Biochemist: The site on this group 1 truncated hemoglobin from Actinomycetes is a helical surface where charged side chains lie among alanines, leucine and isoleucines. How does a nanobody cover the nonpolar parts without stranding charges away from water?

The target sequence is: MDPTLYDALGGREAIGAAVDGLYGRLLTDPETGPVFEGIDMPRLRNHMISFLAAALGSDLVYAGRDMGDAHAGLHITDRMFDRTAAHLEAVLAQLSVPEALVERVLITIAPLRAAIVHGNALV

The starting nanobody is: EVQLVESGGGLVQPGGSLRLSCAASYFTFSNSPMSWVRQAPGKGLEWIGRINVDGSTNYNPSLESLVTISRDNSKNTLYLQMNSLRAEDTATYYCARNPFLSTDPSIISNIRVWGQGTTVTVSS

Folding the sequences together gives this model.
């Protein structure tokens, strides 16, 4: 694959559409929706766009410690991480992203589970 | 477009055995955890089990003694072997692809990719 995954997905505009779809699904999911009550959603949206852009090969640099700090107040469990990843997968499929690219996005975010989840259980 | 097609359903006598197949296409089957789920007439969805990428399996404890899930990655095919079938096993049986990062095998609410199902009727 010659272009970055970021470029292949359609750059910032496509990432924005994916993030909007992701948070739309998260807010309407009864398991995840309550976590976002009182959260500055525009700020969280921009944060996620920047993270995904960097993870997918844009020149934007993103600190992993900052990701953990950004999620500390959300009390994210392993179950919620799984549901979030599943929603992202569904959104990318809905946007007609090829399955190989979807897999690469999910592989990229998988290691962040440890930083985002404040439980004792999962690697 | 991702596609799952179940086959092998039909009429079977109580105590009989049946093997269901699910043909997968347009995705990398060997990288996907896969599930079987059933729905008896007038009932909700019941998770049967999951086979993971490494071939390990997780089963609904109430069905564990009756079913075996296997996969053949060279044929892009998922299998459900059912034995000692009873009238209460009459249902539509669905093949499903789990989300890539799902770690809890019993949660099916996040499954987006389903087959159309194959009907199994257990009757004298």
């Amino acid at each position: 694959m010659d272009p970055t995954l970021y470029d292949a997905l359609g750059g910032r505009e496509a990432i924005g559409a994916a993030v909007d779809g992701l948070y739309g699904r998260l807010l309407t999911d009864p398991e995840t929706g309550p976590v976002f009550e009182g959260i500055d959603m525009p700020r969280l949206r921009n944060h996620m766009i920047s993270f995904l852009a960097a993870a997918l090969g844009s020149d934007l640099v993103y600190a992993g410690r900052d990701m953990g700090d950004a999620h500390a107040g959300l009390h994210i469990t392993d179950r919620m991480f799984d549901r979030t990843a599943a929603h992202l997968e569904a959104v990318l499929a809905q946007l007609s992203v090829p399955e190989a690219l979807v897999e690469r996005v999910l592989i990229t975010i998988a290691p962040l589970r440890a930083a985002i989840v404040h439980g004792n259980a999962l690697v | 477009e991702v596609q799952l097609v179940e086959s092998g359903g039909g009429l079977v006598q109580p105590g009989g055995s049946l093997r269901l197949s699910c043909a997968a296409s347009y995705f990398t089957f060997s990288n996907s955890p896969m599930s079987w789920v059933r729905q008896a007439p007038g009932k909700g969805l019941e998770w049967i089990g999951r086979i993971n990428v490494d071939g390990s399996t997780n089963y609904n404890p109430s069905l564990e003694s009756l079913v075996t899930i296997s996969r053949d990655n060279s044929k892009n095919t998922l299998y459900l072997q059912m034995n000692s079938l009873r009238a209460e096993d009459t249902a539509t049986y669905y093949c499903a692809r789990n989300p890539f990062l799902s770690t809890d095998p019993s949660i099916i609410s996040n499954i987006r990719v389903w087959g159309q199902g194959t009907t199994v009727t257990v009757s004298s």

Structural biologist: We can compare mutants, each made from the current lead, the best design so far. The structures and the changes in binding are all predictions, not measurements. Nanobody numbering simply runs along the chain.

Biochemist: What about Thr103→Gln with Ser109→Leu, in the binder's CDR3 loop?

Structural biologist: The start has no reliable placement on the target, so neither old residue has assignable contacts. The mutant is inferior by the score. It cannot be placed either, leaving the cause unknown.

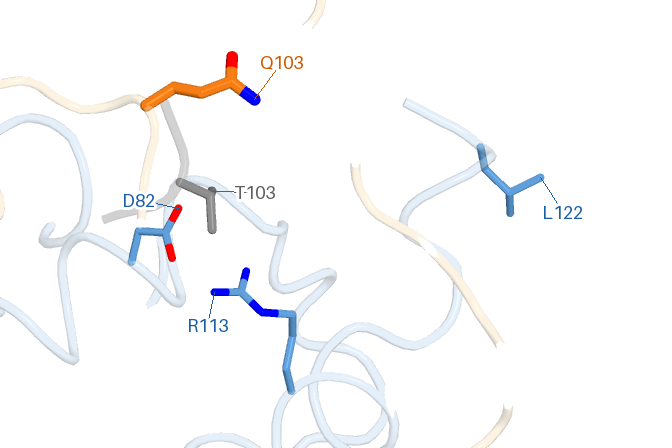
Binder Thr103→Gln, with the old side chain gray, the new one orange, and target Asp82, Arg113 and Leu122 blue. Dashes in these pictures mark polar contacts in a single prediction; the text goes by what most predictions agree on, which may be fewer bonds.

Biochemist: And Tyr26→Phe in CDR1, with Ser102→Gly in CDR3?

Structural biologist: Their original partners are likewise unknown. The pair is predicted to diminish binding, and the docking stays too uncertain to say why.

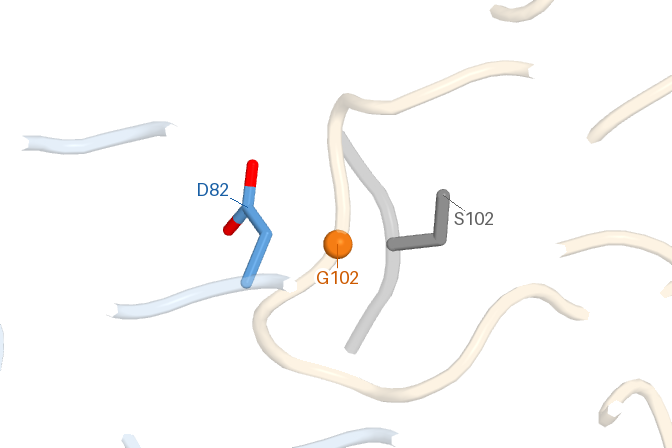
Binder Ser102→Gly with target Asp82.

Biochemist: What does Ser102→Met do alone?

Structural biologist: It swaps a small polar residue, with no known partner, for a long nonpolar one. The result is inferior by the score and still lacks a dependable pose. The start remains the current lead.

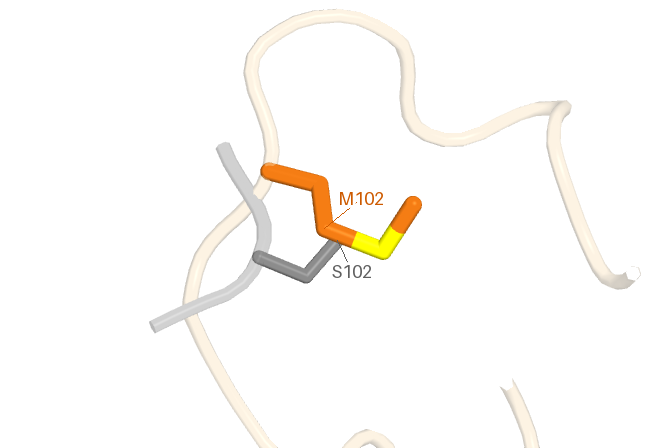
Binder Ser102→Met, with the old binder laid onto the new pose.

Biochemist: How about Phe100→Tyr and Asn110→Leu, both in CDR3?

Structural biologist: Neither old residue can be located on the target. Together the edits are predicted to boost binding, and this becomes the current lead. A credible pose appears: binder Tyr100 lies against target Glu89, Glu103 and Leu106, hydrogen-bonding to Glu99 and, through its backbone, to Glu89. Binder Leu110 rests on target Arg83 and Ala86. Either could help anchor the loop, but this pair cannot divide the credit.

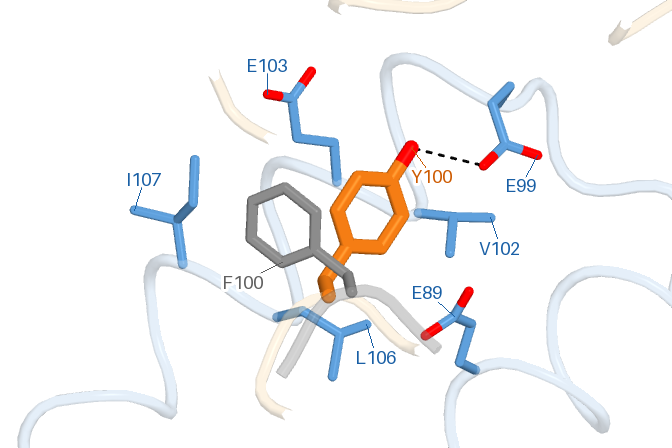
Binder Phe100→Tyr among target residues including Glu89, Glu99, Glu103 and Leu106.

Biochemist: From there, what of Tyr100→Met with Ile107→Leu?

Structural biologist: The tyrosine has the contacts just described, while binder Ile107, also in CDR3, only grazes target Arg83. This mutant is superior by the score, and both edits carry forward. Met100 keeps the backbone bond to target Glu89 and meets target Glu103, Leu106 and Ile107. Binder Leu107 just brushes target Arg79 and Arg83. Elsewhere, binder Phe27 gains contact with target Glu99, while the losses include binder Arg97's salt bridge to target Glu89. Flexible methionine may fit the nonpolar patch better, though two things change at once.

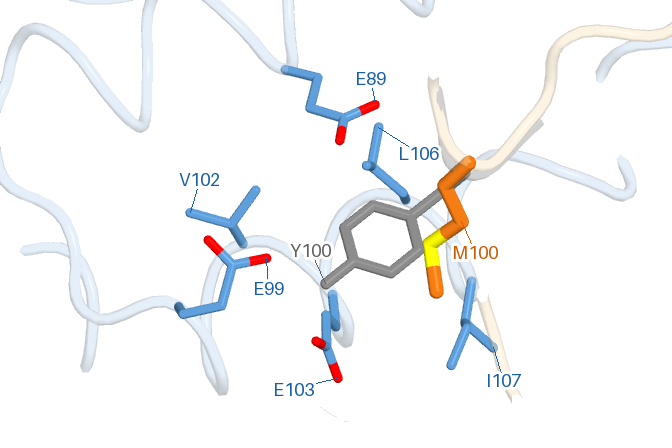
Binder Tyr100→Met near target Glu89, Glu103, Leu106 and Ile107.

Biochemist: What happens with Ser102→Arg and Leu110→Phe?

Structural biologist: Ser102 hardly reaches target Asp82, and Leu110 covers target Arg83 and Ala86. The pair is predicted to diminish binding greatly, and no trustworthy pose remains. The ring may be too bulky, or the arginine poorly accommodated.

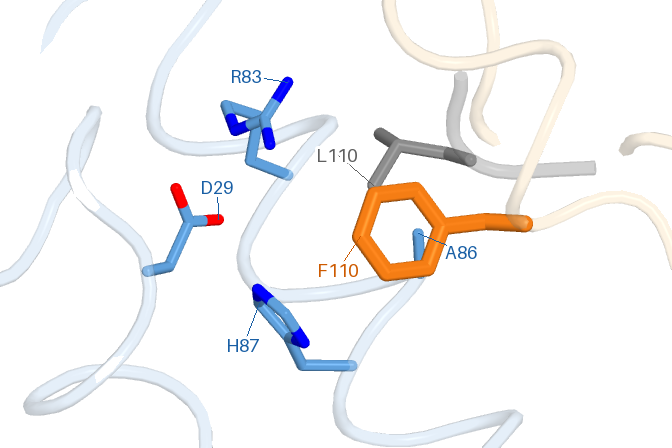
Binder Leu110→Phe with target Asp29, Arg83, Ala86 and His87.

Biochemist: And Ser102→Met in this background?

Structural biologist: The serine makes only that glancing contact with target Asp82. This time methionine is predicted to boost binding, giving a new current lead. Met102 settles against Asp82, although binder Met100 loses touch with target Ile107. Since the same edit does worse in the starting design, I infer that its extra reach pays only once the loop is seated.

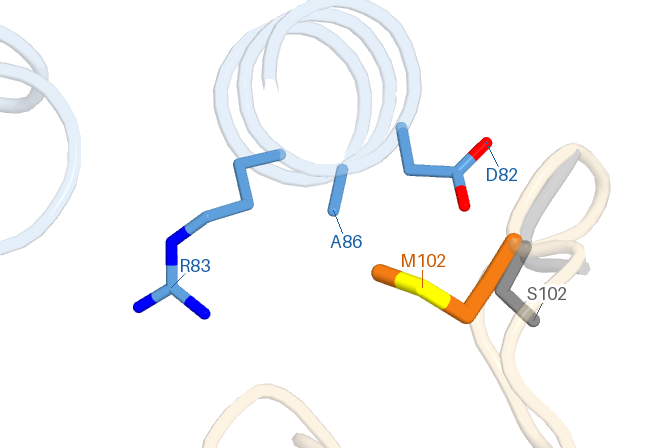
Binder Ser102→Met with target Asp82, Arg83 and Ala86.

Biochemist: Suppose Met102→Ser is combined with Ser109→Leu.

Structural biologist: Met102 leans on target Asp82, and Ser109 skims target Arg83. The mutant is far inferior by the score, with no reliable docking. The previous lead docks with serine at 102, so suspicion falls on Leu109, perhaps for its bulk.

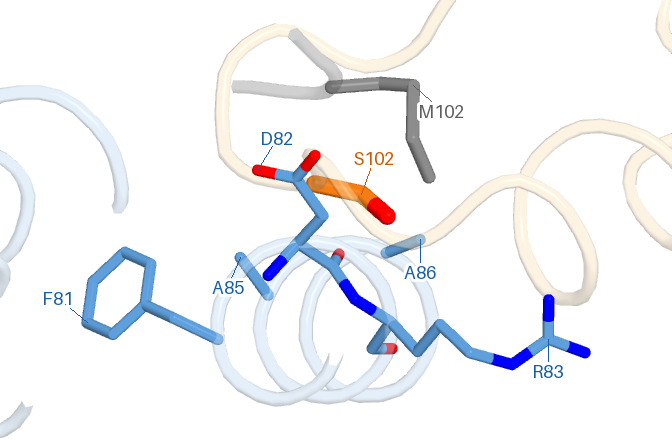
Binder Met102→Ser, laid onto the earlier pose, near target Asp82, Arg83 and Ala86.

Biochemist: What about Met100→Tyr by itself?

Structural biologist: Met100 contacts target Glu103 and Leu106, with its backbone bonded to Glu89. Tyrosine is predicted to diminish binding, so methionine stays. Tyr100 retains those contacts, adding packing on Glu89 and a hydrogen bond to Glu103. Binder Arg97 trades its salt bridge with target Glu103 for one with Glu89, and binder Arg112 gains one with target Glu99. Extra contacts need not mean a better fit: the ring may force a less favorable arrangement of charges.

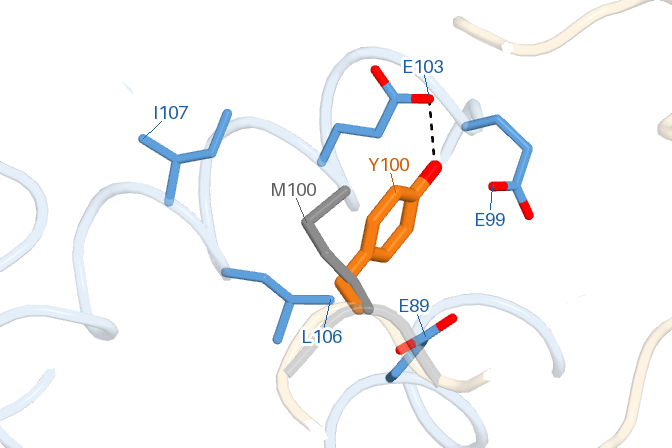
Binder Met100→Tyr beside target Glu89, Glu99, Glu103, Leu106 and Ile107.

Biochemist: And Leu110→Asn alone?

Structural biologist: Leucine lies across target Arg83 and Ala86. Asparagine is far inferior by the score. It still touches Ala86 and hydrogen-bonds to Arg83, but binder Arg97 loses its bridge to target Glu103. The two side chains are similar in size, which suggests that nonpolar character matters here. An amide pays to shed water, and a hydrogen bond may not repay that cost.

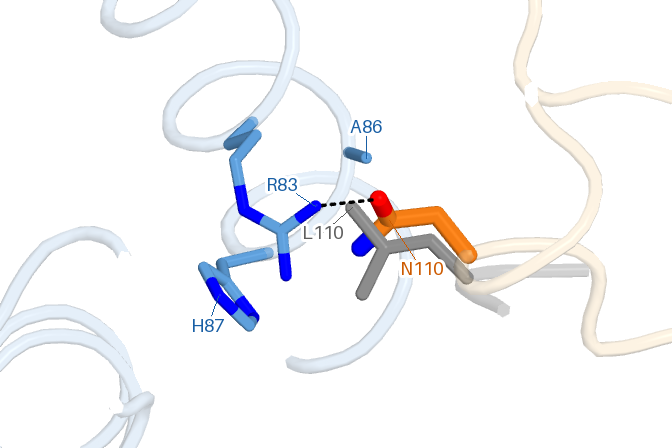
Binder Leu110→Asn with target Arg83, Ala86 and His87.

Biochemist: How does Ser109→Trp with Arg112→Leu fare?

Structural biologist: Ser109 scarcely meets target Arg83, whereas Arg112, also in CDR3, forms a salt bridge with target Glu89 and rests on Ala90. These edits are predicted to diminish binding sharply, and the pose becomes uncertain. Lost charge pairing, added bulk or both could be responsible.

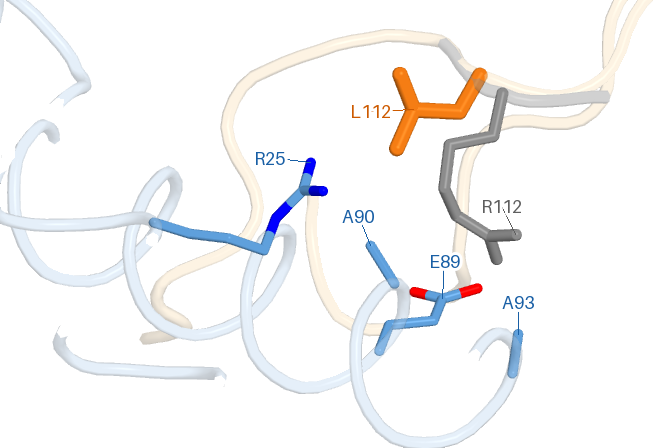
Binder Arg112→Leu, laid onto the earlier pose, with target Arg25, Glu89, Ala90 and Ala93.

Biochemist: What if the only edit is Arg112→Tyr?

Structural biologist: That replaces the same partner of target Glu89 and Ala90. By the score it is far inferior, and it has no convincing placement. Tyrosine can pack and hydrogen-bond but lacks a positive charge, so the salt bridge probably matters.

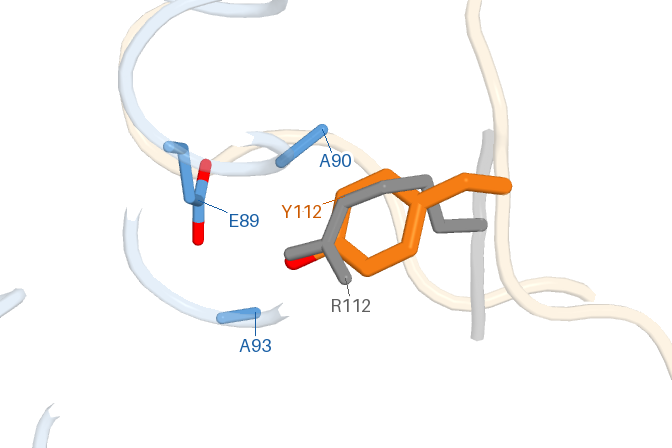
Binder Arg112→Tyr with target Glu89, Ala90 and Ala93.

Biochemist: Consider Asn98→Gly with Leu101→Phe, in CDR3.

Structural biologist: Asn98 has no persistent target contact. Leu101 nestles among target Ala85, Leu106, Ile109 and Ala110, its backbone hydrogen-bonded to Arg113. The mutant is predicted to diminish binding greatly and cannot be docked with confidence. Phenylalanine might overfill that patch, or glycine might loosen the loop.

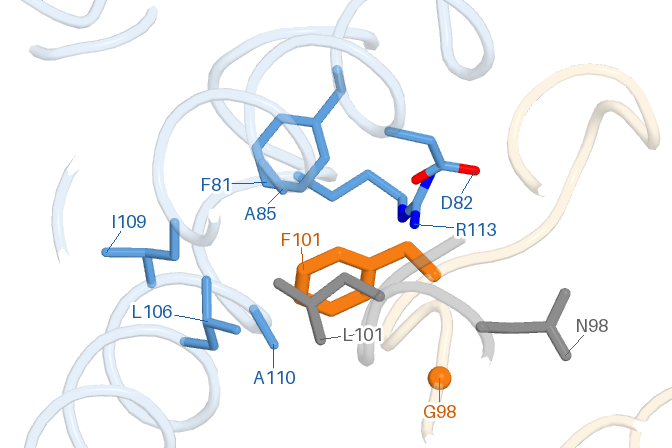
Binder Leu101→Phe and Asn98→Gly near target Ala85, Leu106, Ile109, Ala110 and Arg113.

Biochemist: And Phe27→Tyr in CDR1, with Ser109→Arg?

Structural biologist: Phe27 sits against target Glu99, and Ser109 is at the fringe of target Arg83. This pair is far inferior by the score. Tyr27 instead touches target Ala100 and hydrogen-bonds to Glu103, while Arg109 finds no steady partner. Binder Asn31 gains contact with target Glu103, but binder Thr28 loses its hydrogen bonds there, and binder Val2 leaves target Glu99. The new hydroxyl may displace Thr28, though the arginine could also contribute.

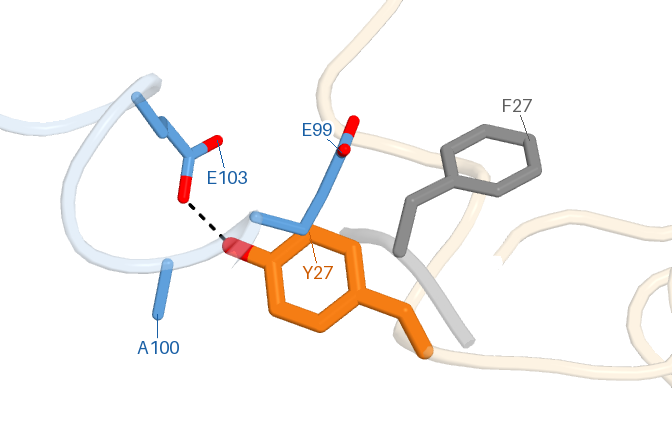
Binder Phe27→Tyr with target Glu99, Ala100 and Glu103.

Biochemist: What about Leu101→Asp with Arg112→Gly?

Structural biologist: Leu101 occupies the nonpolar patch around target Leu106, and Arg112 pairs with target Glu89. The combination is predicted to diminish binding severely, leaving no dependable pose. Burying a carboxylate and removing a salt bridge are both plausible costs, inseparable here.

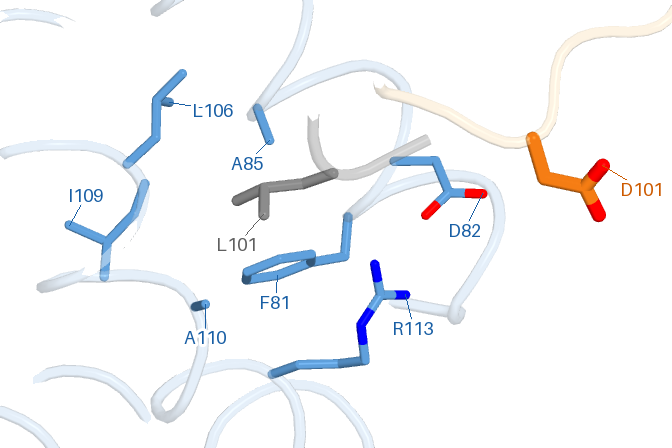
Binder Leu101→Asp, laid onto the earlier pose, near target Ala85, Leu106, Ile109 and Ala110.

Biochemist: Which design ranks highest overall?

Structural biologist: The one differing from the start by Phe100→Met, Ser102→Met, Ile107→Leu and Asn110→Leu. It is far superior to the start by the score, with a confidently predicted interface.

Its sequence is: EVQLVESGGGLVQPGGSLRLSCAASYFTFSNSPMSWVRQAPGKGLEWIGRINVDGSTNYNPSLESLVTISRDNSKNTLYLQMNSLRAEDTATYYCARNPMLMTDPSLISLIRVWGQGTTVTVSS

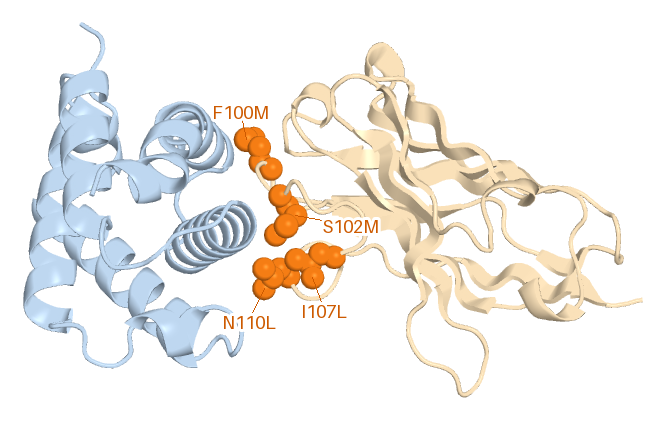
The whole final complex, with the target pale blue, the binder pale orange, and side chains that differ from the start as orange spheres.

Biochemist: So what does this target want from a binder?

Structural biologist: The predictions favor a CDR3 with nonaromatic, nonpolar side chains: methionine at 100 against target Glu103 and Leu106, leucine at 101 in the neighboring patch, and leucine at 110 over target Arg83 and Ala86. Methionine at 102 helps once the loop is seated.

Polar partners surround these. Binder Arg112 pairs with target Glu89, binder Arg97 with target Glu99 and Glu103, and binder Asp104 with target Arg79. Binder Thr103 and Thr28 hydrogen-bond to target Asp82 and Glu103 respectively, while binder Val2 and Phe27 flank target Glu99.

In the binder, the predictions disfavor tyrosine at 100 or 112 and asparagine at 110. More tentatively, since the evidence comes from paired edits, they favor keeping 109 small, avoiding rings at 101 and 110, and keeping charge away from 101.